Edits to a minibinder against a YhcG N-terminal domain-containing protein

The target is a YhcG N-terminal domain-containing protein from the FCB group of bacteria.

Target sequence: MNSQIEIHKTYESILNILSEARKYVSCAVNFSMVQAYWNIGKIIVEEEQHGKERADYGKSLIKELSIRLTKEFGRGFSEQSLRNMRQFYNCFSIRSALRSKLGNTA

Starting binder sequence: MEEEKEYQRKFVKKAQKYFSKSAKLFKKLKKKGKLSPEQEREFEEKGIQFFAAINSYQDYETEAYFERVRRDLRRLKKFIKKLLKSQ

Predicted starting complex, target first:
Amino acid sequence: MNSQIEIHKTYESILNILSEARKYVSCAVNFSMVQAYWNIGKIIVEEEQHGKERADYGKSLIKELSIRLTKEFGRGFSEQSLRNMRQFYNCFSIRSALRSKLGNTA
Amino acid sequence: MEEEKEYQRKFVKKAQKYFSKSAKLFKKLKKKGKLSPEQEREFEEKGIQFFAAINSYQDYETEAYFERVRRDLRRLKKFIKKLLKSQ
Repeated sequence: MNSQIEIHKTYESILNILSEARKYVSCAVNFSMVQAYWNIGKIIVEEEQHGKERADYGKSLIKELSIRLTKEFGRGFSEQSLRNMRQFYNCFSIRSALRSKLGNTA
Repeated sequence: MEEEKEYQRKFVKKAQKYFSKSAKLFKKLKKKGKLSPEQEREFEEKGIQFFAAINSYQDYETEAYFERVRRDLRRLKKFIKKLLKSQ
């Protein structure tokens, strides 16, 4: 009796169901998250402007945010990710972001 | 495999750096008035899709998100190459 083979096949079927569901979520852009990332970048830029008189305030800000956000939400909030959110705000329009995604994924 | 996942993470770290460079280029070209409205829209669309793909991979680290990072990086690079030749 090969019950371990049947369990493995059952596991693979379930894994495929979950993988397909995750692909659908990936294709359905989470516009709230895109907007959130842009707003996080905005907050970082504005706080760095307030701390302009202090050397290294921006470095300390992003490092401390990374630690706290990682503790609260898990991965995805490395210092590099926060710098990219800052760059996203500096270089891209949130209105264009929403329009592009809606027009592309309709 | 852990080796494949480590390869993917290194690839995405490089993709993050490329995003930063392409975003700076986008801002520079916009300020200089060197983008047509269609070029500006396309650059923004591809940049945002690439950014979203990178963040999605970092949140979930699936094969599907990795392939999206690869695809969106390739599309952005191809667009930027074409764009710079037209300058």

Every structure and every effect on binding described here is a computational judgment, not a measurement.

The first variant, S20V+K24S, ties with the starting design in predicted binding. Both edits lie in the binder's first helix. V20 keeps the backbone hydrogen bond that S20 makes to target Q87 and adds packing against it, while S24 forms a hydrogen bond to Q87, which K24 only grazes. Elsewhere, binder Q16 gains contact with target N84, and binder I48 loses target A97. The added contacts bring no net benefit, and the starting design remains the running best.

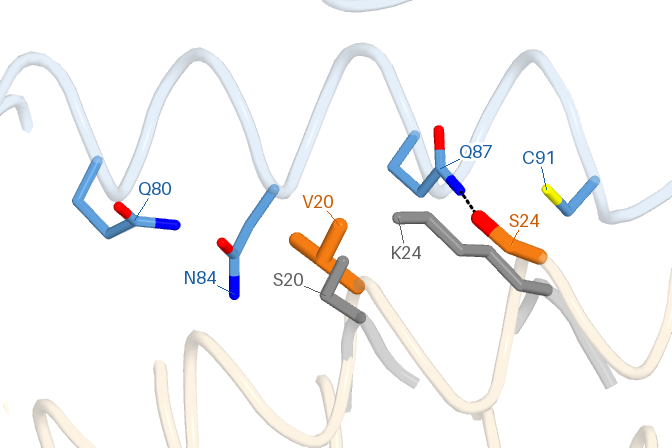
S20V+K24S near target Q80, N84, Q87 and C91, with old side chains in gray, new ones in orange and target residues in blue. In every panel, a dashed line is a polar contact in that particular model; a bond that most other predictions lack is treated as absent in the text.

With E45A in place, the binder is predicted to hold the target about as well as before. E45, in the second helix, only brushes target S100, and alanine finds no lasting partner, although binder I48 picks up target V34. The glutamate seems to contribute little, and the edit is not kept.

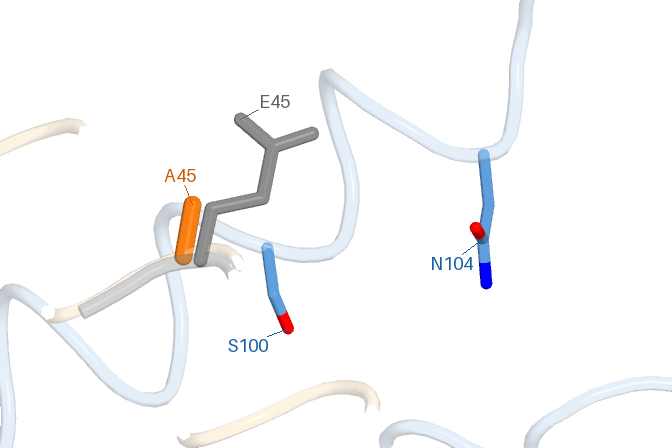
E45A near target S100 and N104.

Our model suggests that Q49K+F51N hinders recognition of the target. In the running best, F51 of the second helix rests against target Y37, N84, M85 and F88, whereas Q49 scarcely reaches target K101. The variant cannot be placed reliably on the target. Putting a small polar amide into a largely hydrophobic site is the likelier cause, but a lysine near K101 could also be unfavorable. Neither edit is kept.

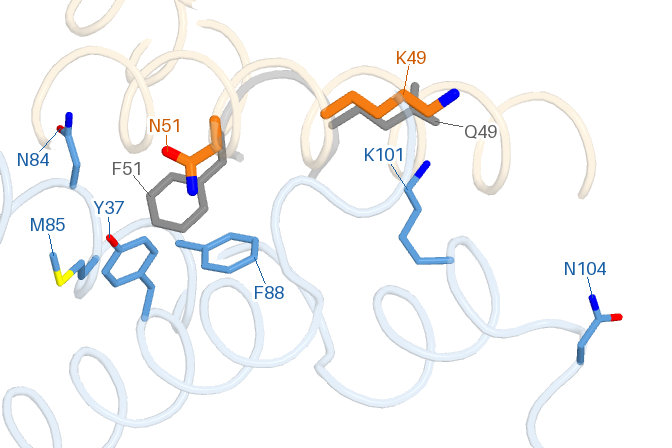
Q49K+F51N with target Y37, N84, M85, F88, K101 and N104.

The predicted affinity of R9Y+F19W, set against the running best, comes out ahead. In the first helix, R9 has no consistent partner, but Y9 lies against target R75 and forms a hydrogen bond to it. W19 retains the contacts of F19 with target N84, F88 and F92 and extends to Q87, which also gains a hydrogen bond from binder S20. Tyrosine is a common partner for arginine, and the larger ring of tryptophan can cover more surface, so either edit or both may be responsible. This variant becomes the running best.

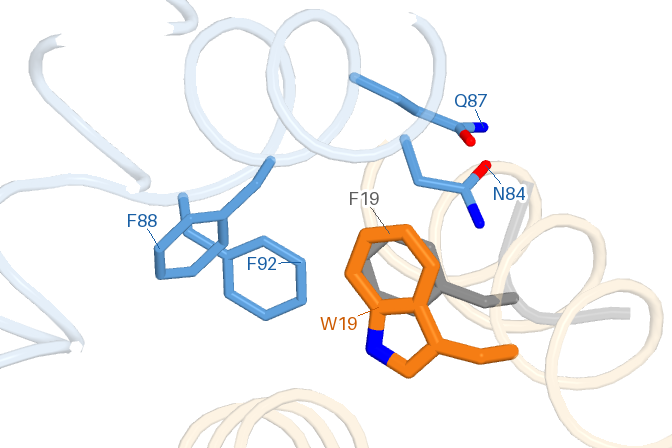
F19W with target N84, Q87, F88 and F92.

When K24N+E44L is compared with the running best, the predicted advantage goes to the running best by a wide margin. Binder K24 makes only glancing contact with target Q87. E44, in the second helix, now packs against target F92 and S96, accepts a hydrogen bond from S96 and forms a salt bridge with R99. Leucine can supply neither polar interaction, which makes it the stronger suspect, but the edits are not separated and no dependable complex emerges. Both are dropped.

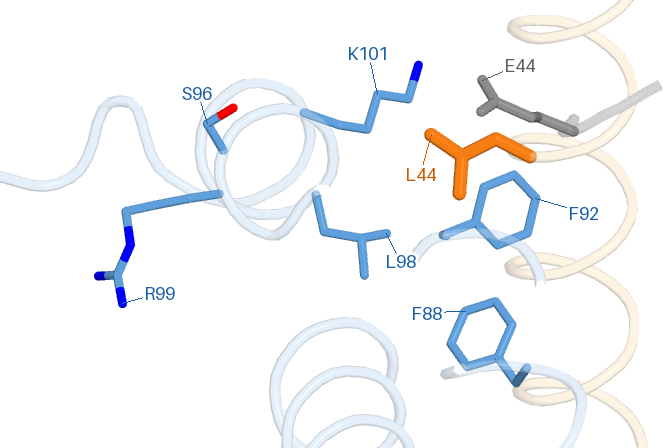
E44L with target F88, F92, S96, L98, R99 and K101.

With I48L introduced, the binder is expected to bind more loosely. I48, in the second helix, sits against target F88, F92, S96 and S100. Leucine keeps F88 and reaches V34 but gives up the rest. The two side chains are equally large and similarly hydrophobic, so the difference probably lies in shape: isoleucine branches at the beta carbon, and leucine one atom farther out. I48 stays.

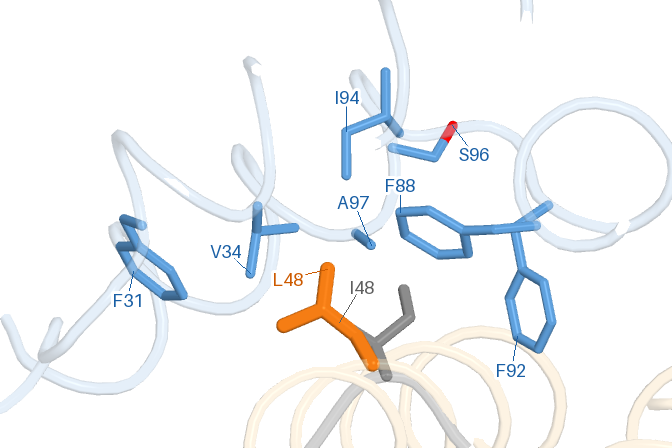
I48L with target V34, F88, F92, S96 and A97.

Our model suggests that A23Y severely impairs recognition. The methyl group of A23, in the first helix, fits against target Q87 and C91, and with tyrosine there the binder has no well-defined placement. The helix probably approaches the target too closely at this point to leave room for a ring. Alanine is retained.

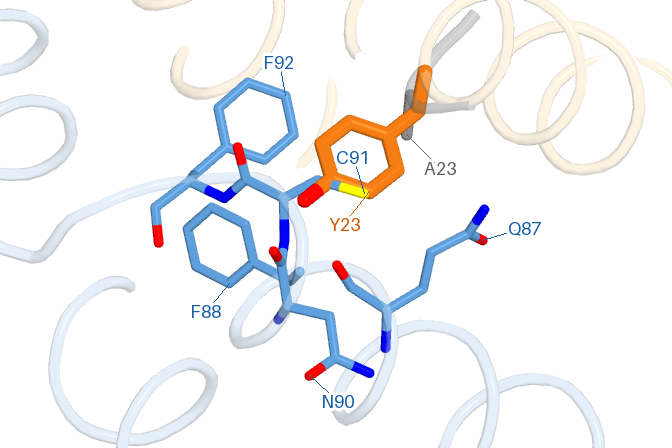
A23Y, laid onto the earlier design's pose, with target Q87, F88, N90, C91 and F92.

The computed affinity of E44R falls behind that of the running best. Arginine still packs against target F92 and S96, but the hydrogen bond to S96 and the salt bridge with R99 disappear, as does the hydrogen bond from binder K30 to the backbone of target C91. A long, positive side chain beside R99 is plausibly a poor match in both size and charge. The edit is set aside.

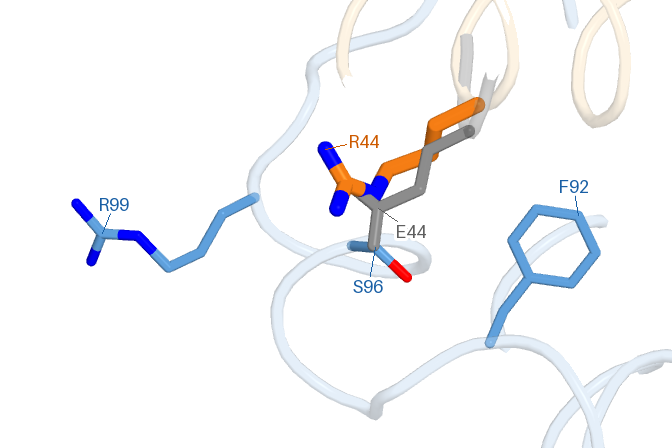
E44R with target F92, S96 and R99.

Between E44I and the running best, predicted binding favors the running best. Isoleucine keeps the same packing as arginine and loses the same polar interactions, including that of binder K30. Since it is uncharged, repulsion cannot be the whole explanation at this position. A bulky side chain that offers the neighboring polar groups no suitable partner seems to be the shared problem. E44 stays.

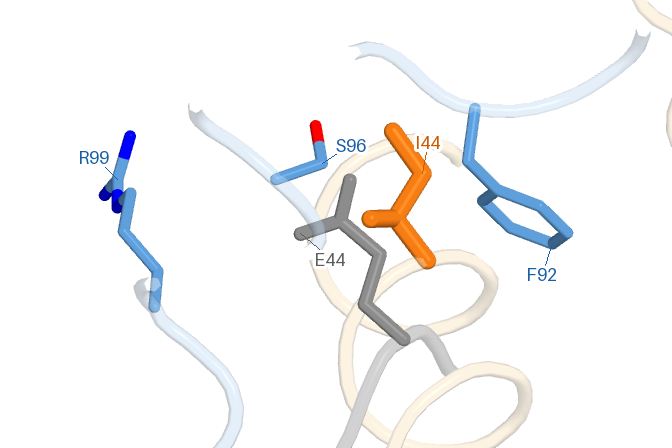
E44I with target F92, S96 and R99.

Carrying I48T+Q49E, the binder is predicted to bind much as before. T48 contacts target V34 and F88 and leaves F92, S96 and S100, while E49 loses the faint contact of Q49 with target N104. T48 thus has the same partners as L48, which fares worse, so the contacts do not explain the tie. Threonine's beta branch may preserve something of isoleucine's fit, or Q49E may offset a loss. The running best is unchanged.

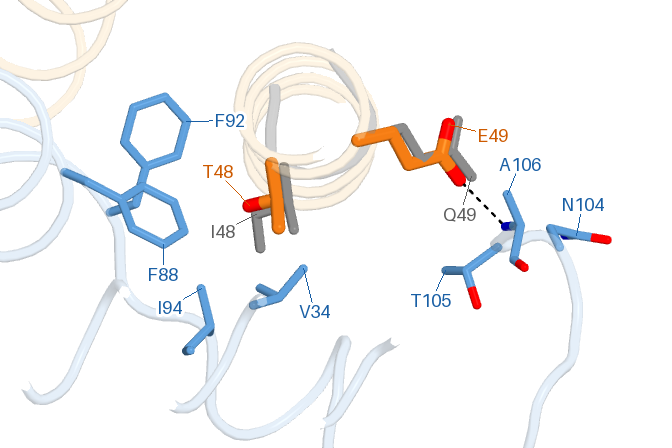
I48T+Q49E with target V34, F88, F92 and N104.

Our model suggests that W19Q+D59F weakens recognition. Q19 barely reaches target N84 and abandons the surface that tryptophan covers at Q87, F88 and F92. In the second helix, F59 trades the hydrogen bond between D59 and target Y37 for packing against target F73 and F77. Binder N55 gains a backbone hydrogen bond with Y37, but binder A23 and K30 both lose target C91. The new aromatic contacts apparently cannot repay these losses, though the cost cannot be divided between the edits. Neither is kept.

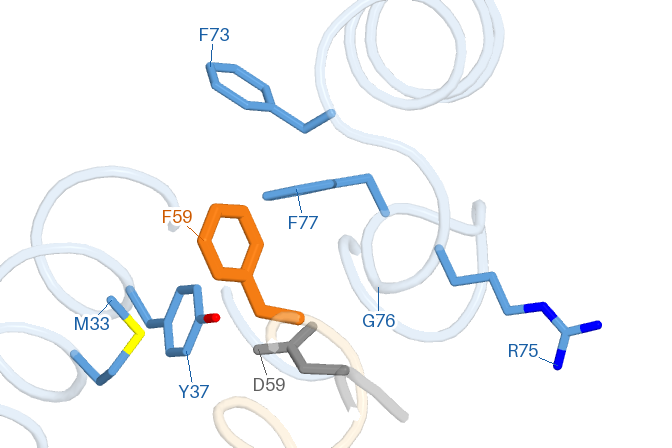
D59F with target M33, Y37, F73 and F77.

In predicted affinity, F51V+Q58R comes out far behind the running best, and the variant settles into no trustworthy arrangement on the target. Valine is hydrophobic but probably too short to span target Y37, N84, M85 and F88 as F51 does. Farther along the second helix, Q58 lies against target G76, and an arginine there would bring positive charge near target R75. Either change could contribute, and both are discarded.

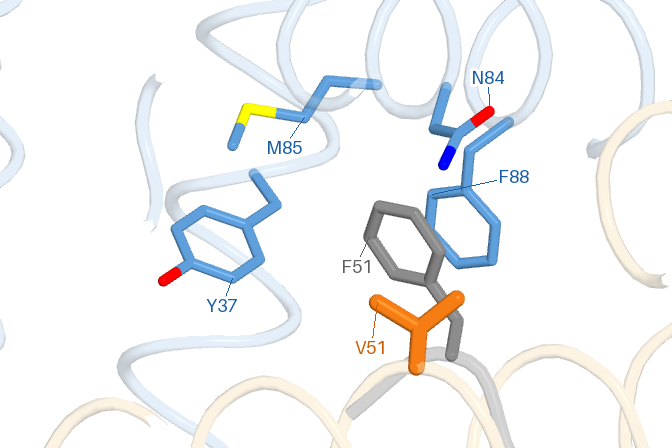
F51V with target Y37, N84, M85 and F88.

Set against the running best, N55R has the advantage in predicted binding. N55, a turn beyond F51 in the second helix, packs only against target Y37. Arginine keeps that contact, extends to target M85 and donates a hydrogen bond to the backbone of target G76. Its length probably accounts for the gain, letting the aliphatic stem lie along hydrophobic groups while the tip reaches a loop carbonyl. This variant becomes the running best.

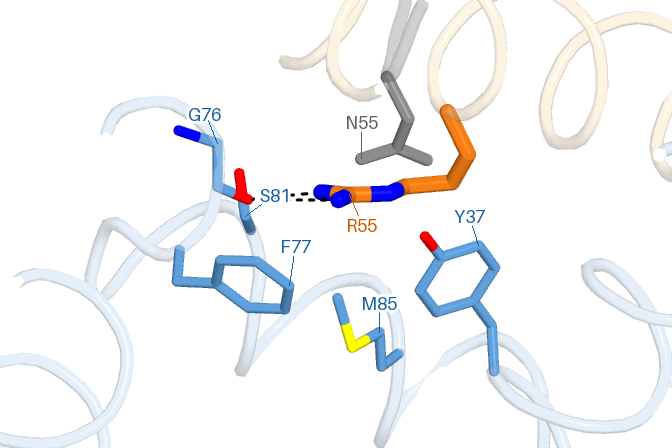
N55R with target Y37, G76, F77, S81 and M85.

With Q16R+F51V installed, the binder is expected to bind far more loosely, and its position on the target becomes uncertain. Q16, in the first helix, has hydrogen bonds to target S81 and, through the backbone, N84, which arginine may disturb. F51V again removes the ring from target Y37, N84, M85 and F88. Every variant lacking F51 has fared badly, which points to that ring as an anchor, although each also carries another edit. The running best stands.

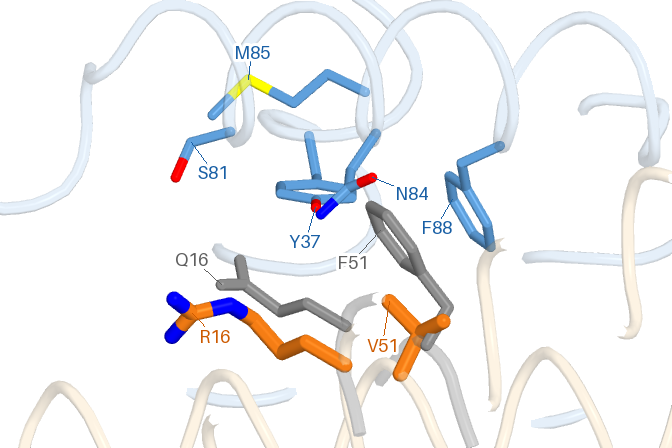
Q16R+F51V with target Y37, S81, N84, M85 and F88.

Our model suggests that K17V+Q58L enhances recognition. K17, in the first helix, has no stable partner, and V17 only skims target Q80. L58 lies against target G76 just as Q58 does. The clearer changes are indirect: binder E6 forms a salt bridge with target R75, binder Y9 bonds to the R75 backbone, and binder R55 gains a hydrogen bond to target S81, while binder K30 loses its bond to C91. The pair may help the binder settle against the loop containing R75, but neither edit can be credited alone. Both join the running best.

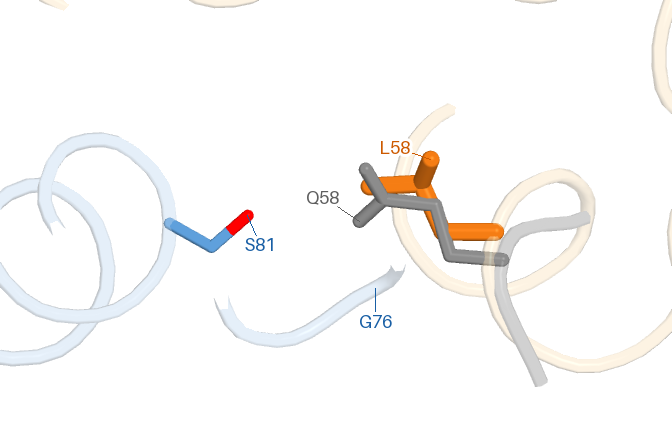
Q58L with target G76 and S81.

The modelled affinity of F26Y+E44S comes out even with the running best. Y26, in the first helix, meets target F92 as F26 does, and S44 keeps F92 but loses S96. Binder W19 also loses F92, D59 its salt bridge with target R22, and Y60 its contact with target V25. The contacts do not explain why these losses cost so little. The bond to S96 is apparently dispensable here, perhaps because small, polar serine adds no awkward bulk or because Y26 compensates. The variant is not kept.

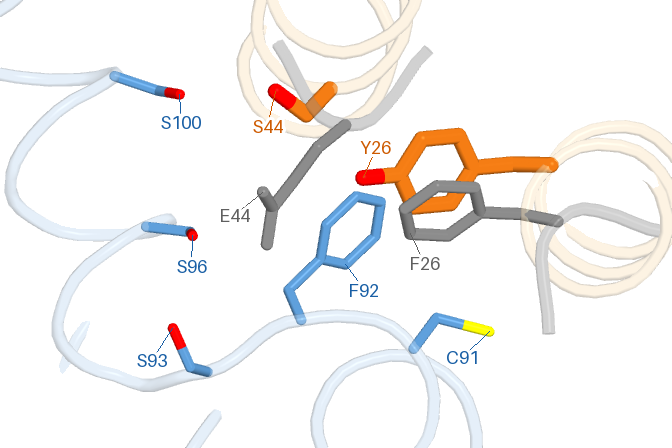
F26Y+E44S with target C91, F92, S93, S96 and S100.

The best design overall carries R9Y+K17V+F19W+N55R+Q58L. It is predicted to bind far better than the starting design, with a confidently modelled interface.

Final binder sequence: MEEEKEYQYKFVKKAQVYWSKSAKLFKKLKKKGKLSPEQEREFEEKGIQFFAAIRSYLDYETEAYFERVRRDLRRLKKFIKKLLKSQ

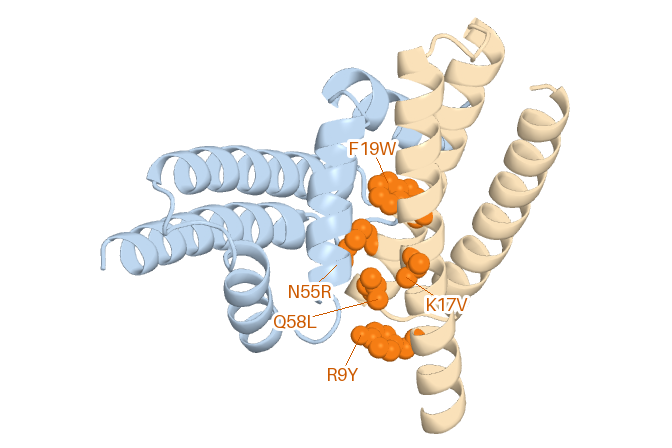
The final complex, with the target in pale blue, the binder in pale orange and side chains that differ from the start as orange spheres.

The predictions favor a binder that covers the target surface around Y37, M85, F88 and F92 with large, well-fitted hydrophobic side chains: phenylalanine at binder position 51, tryptophan or phenylalanine at 19, an aromatic ring at 26 and isoleucine rather than leucine at 48. Position 23, facing target Q87 and C91, needs to stay small. Position 44 suits glutamate, and tolerates serine at least alongside Y26.

Around this core, the predictions favor polar groups with enough reach. Binder R55, the one gain traced to a single edit, reaches target G76 and S81 despite lying near target R22. Binder Y9, E6 and E61 engage target R75, Q16 bonds to S81 and N84, and D59 pairs with R22 and Y37. V17 and L58 are favored as a pair. The changes to avoid are a bulky residue at 23, a bulky hydrophobic or positive one at 44 and, on the evidence of paired edits, loss of the ring at 51 or 19.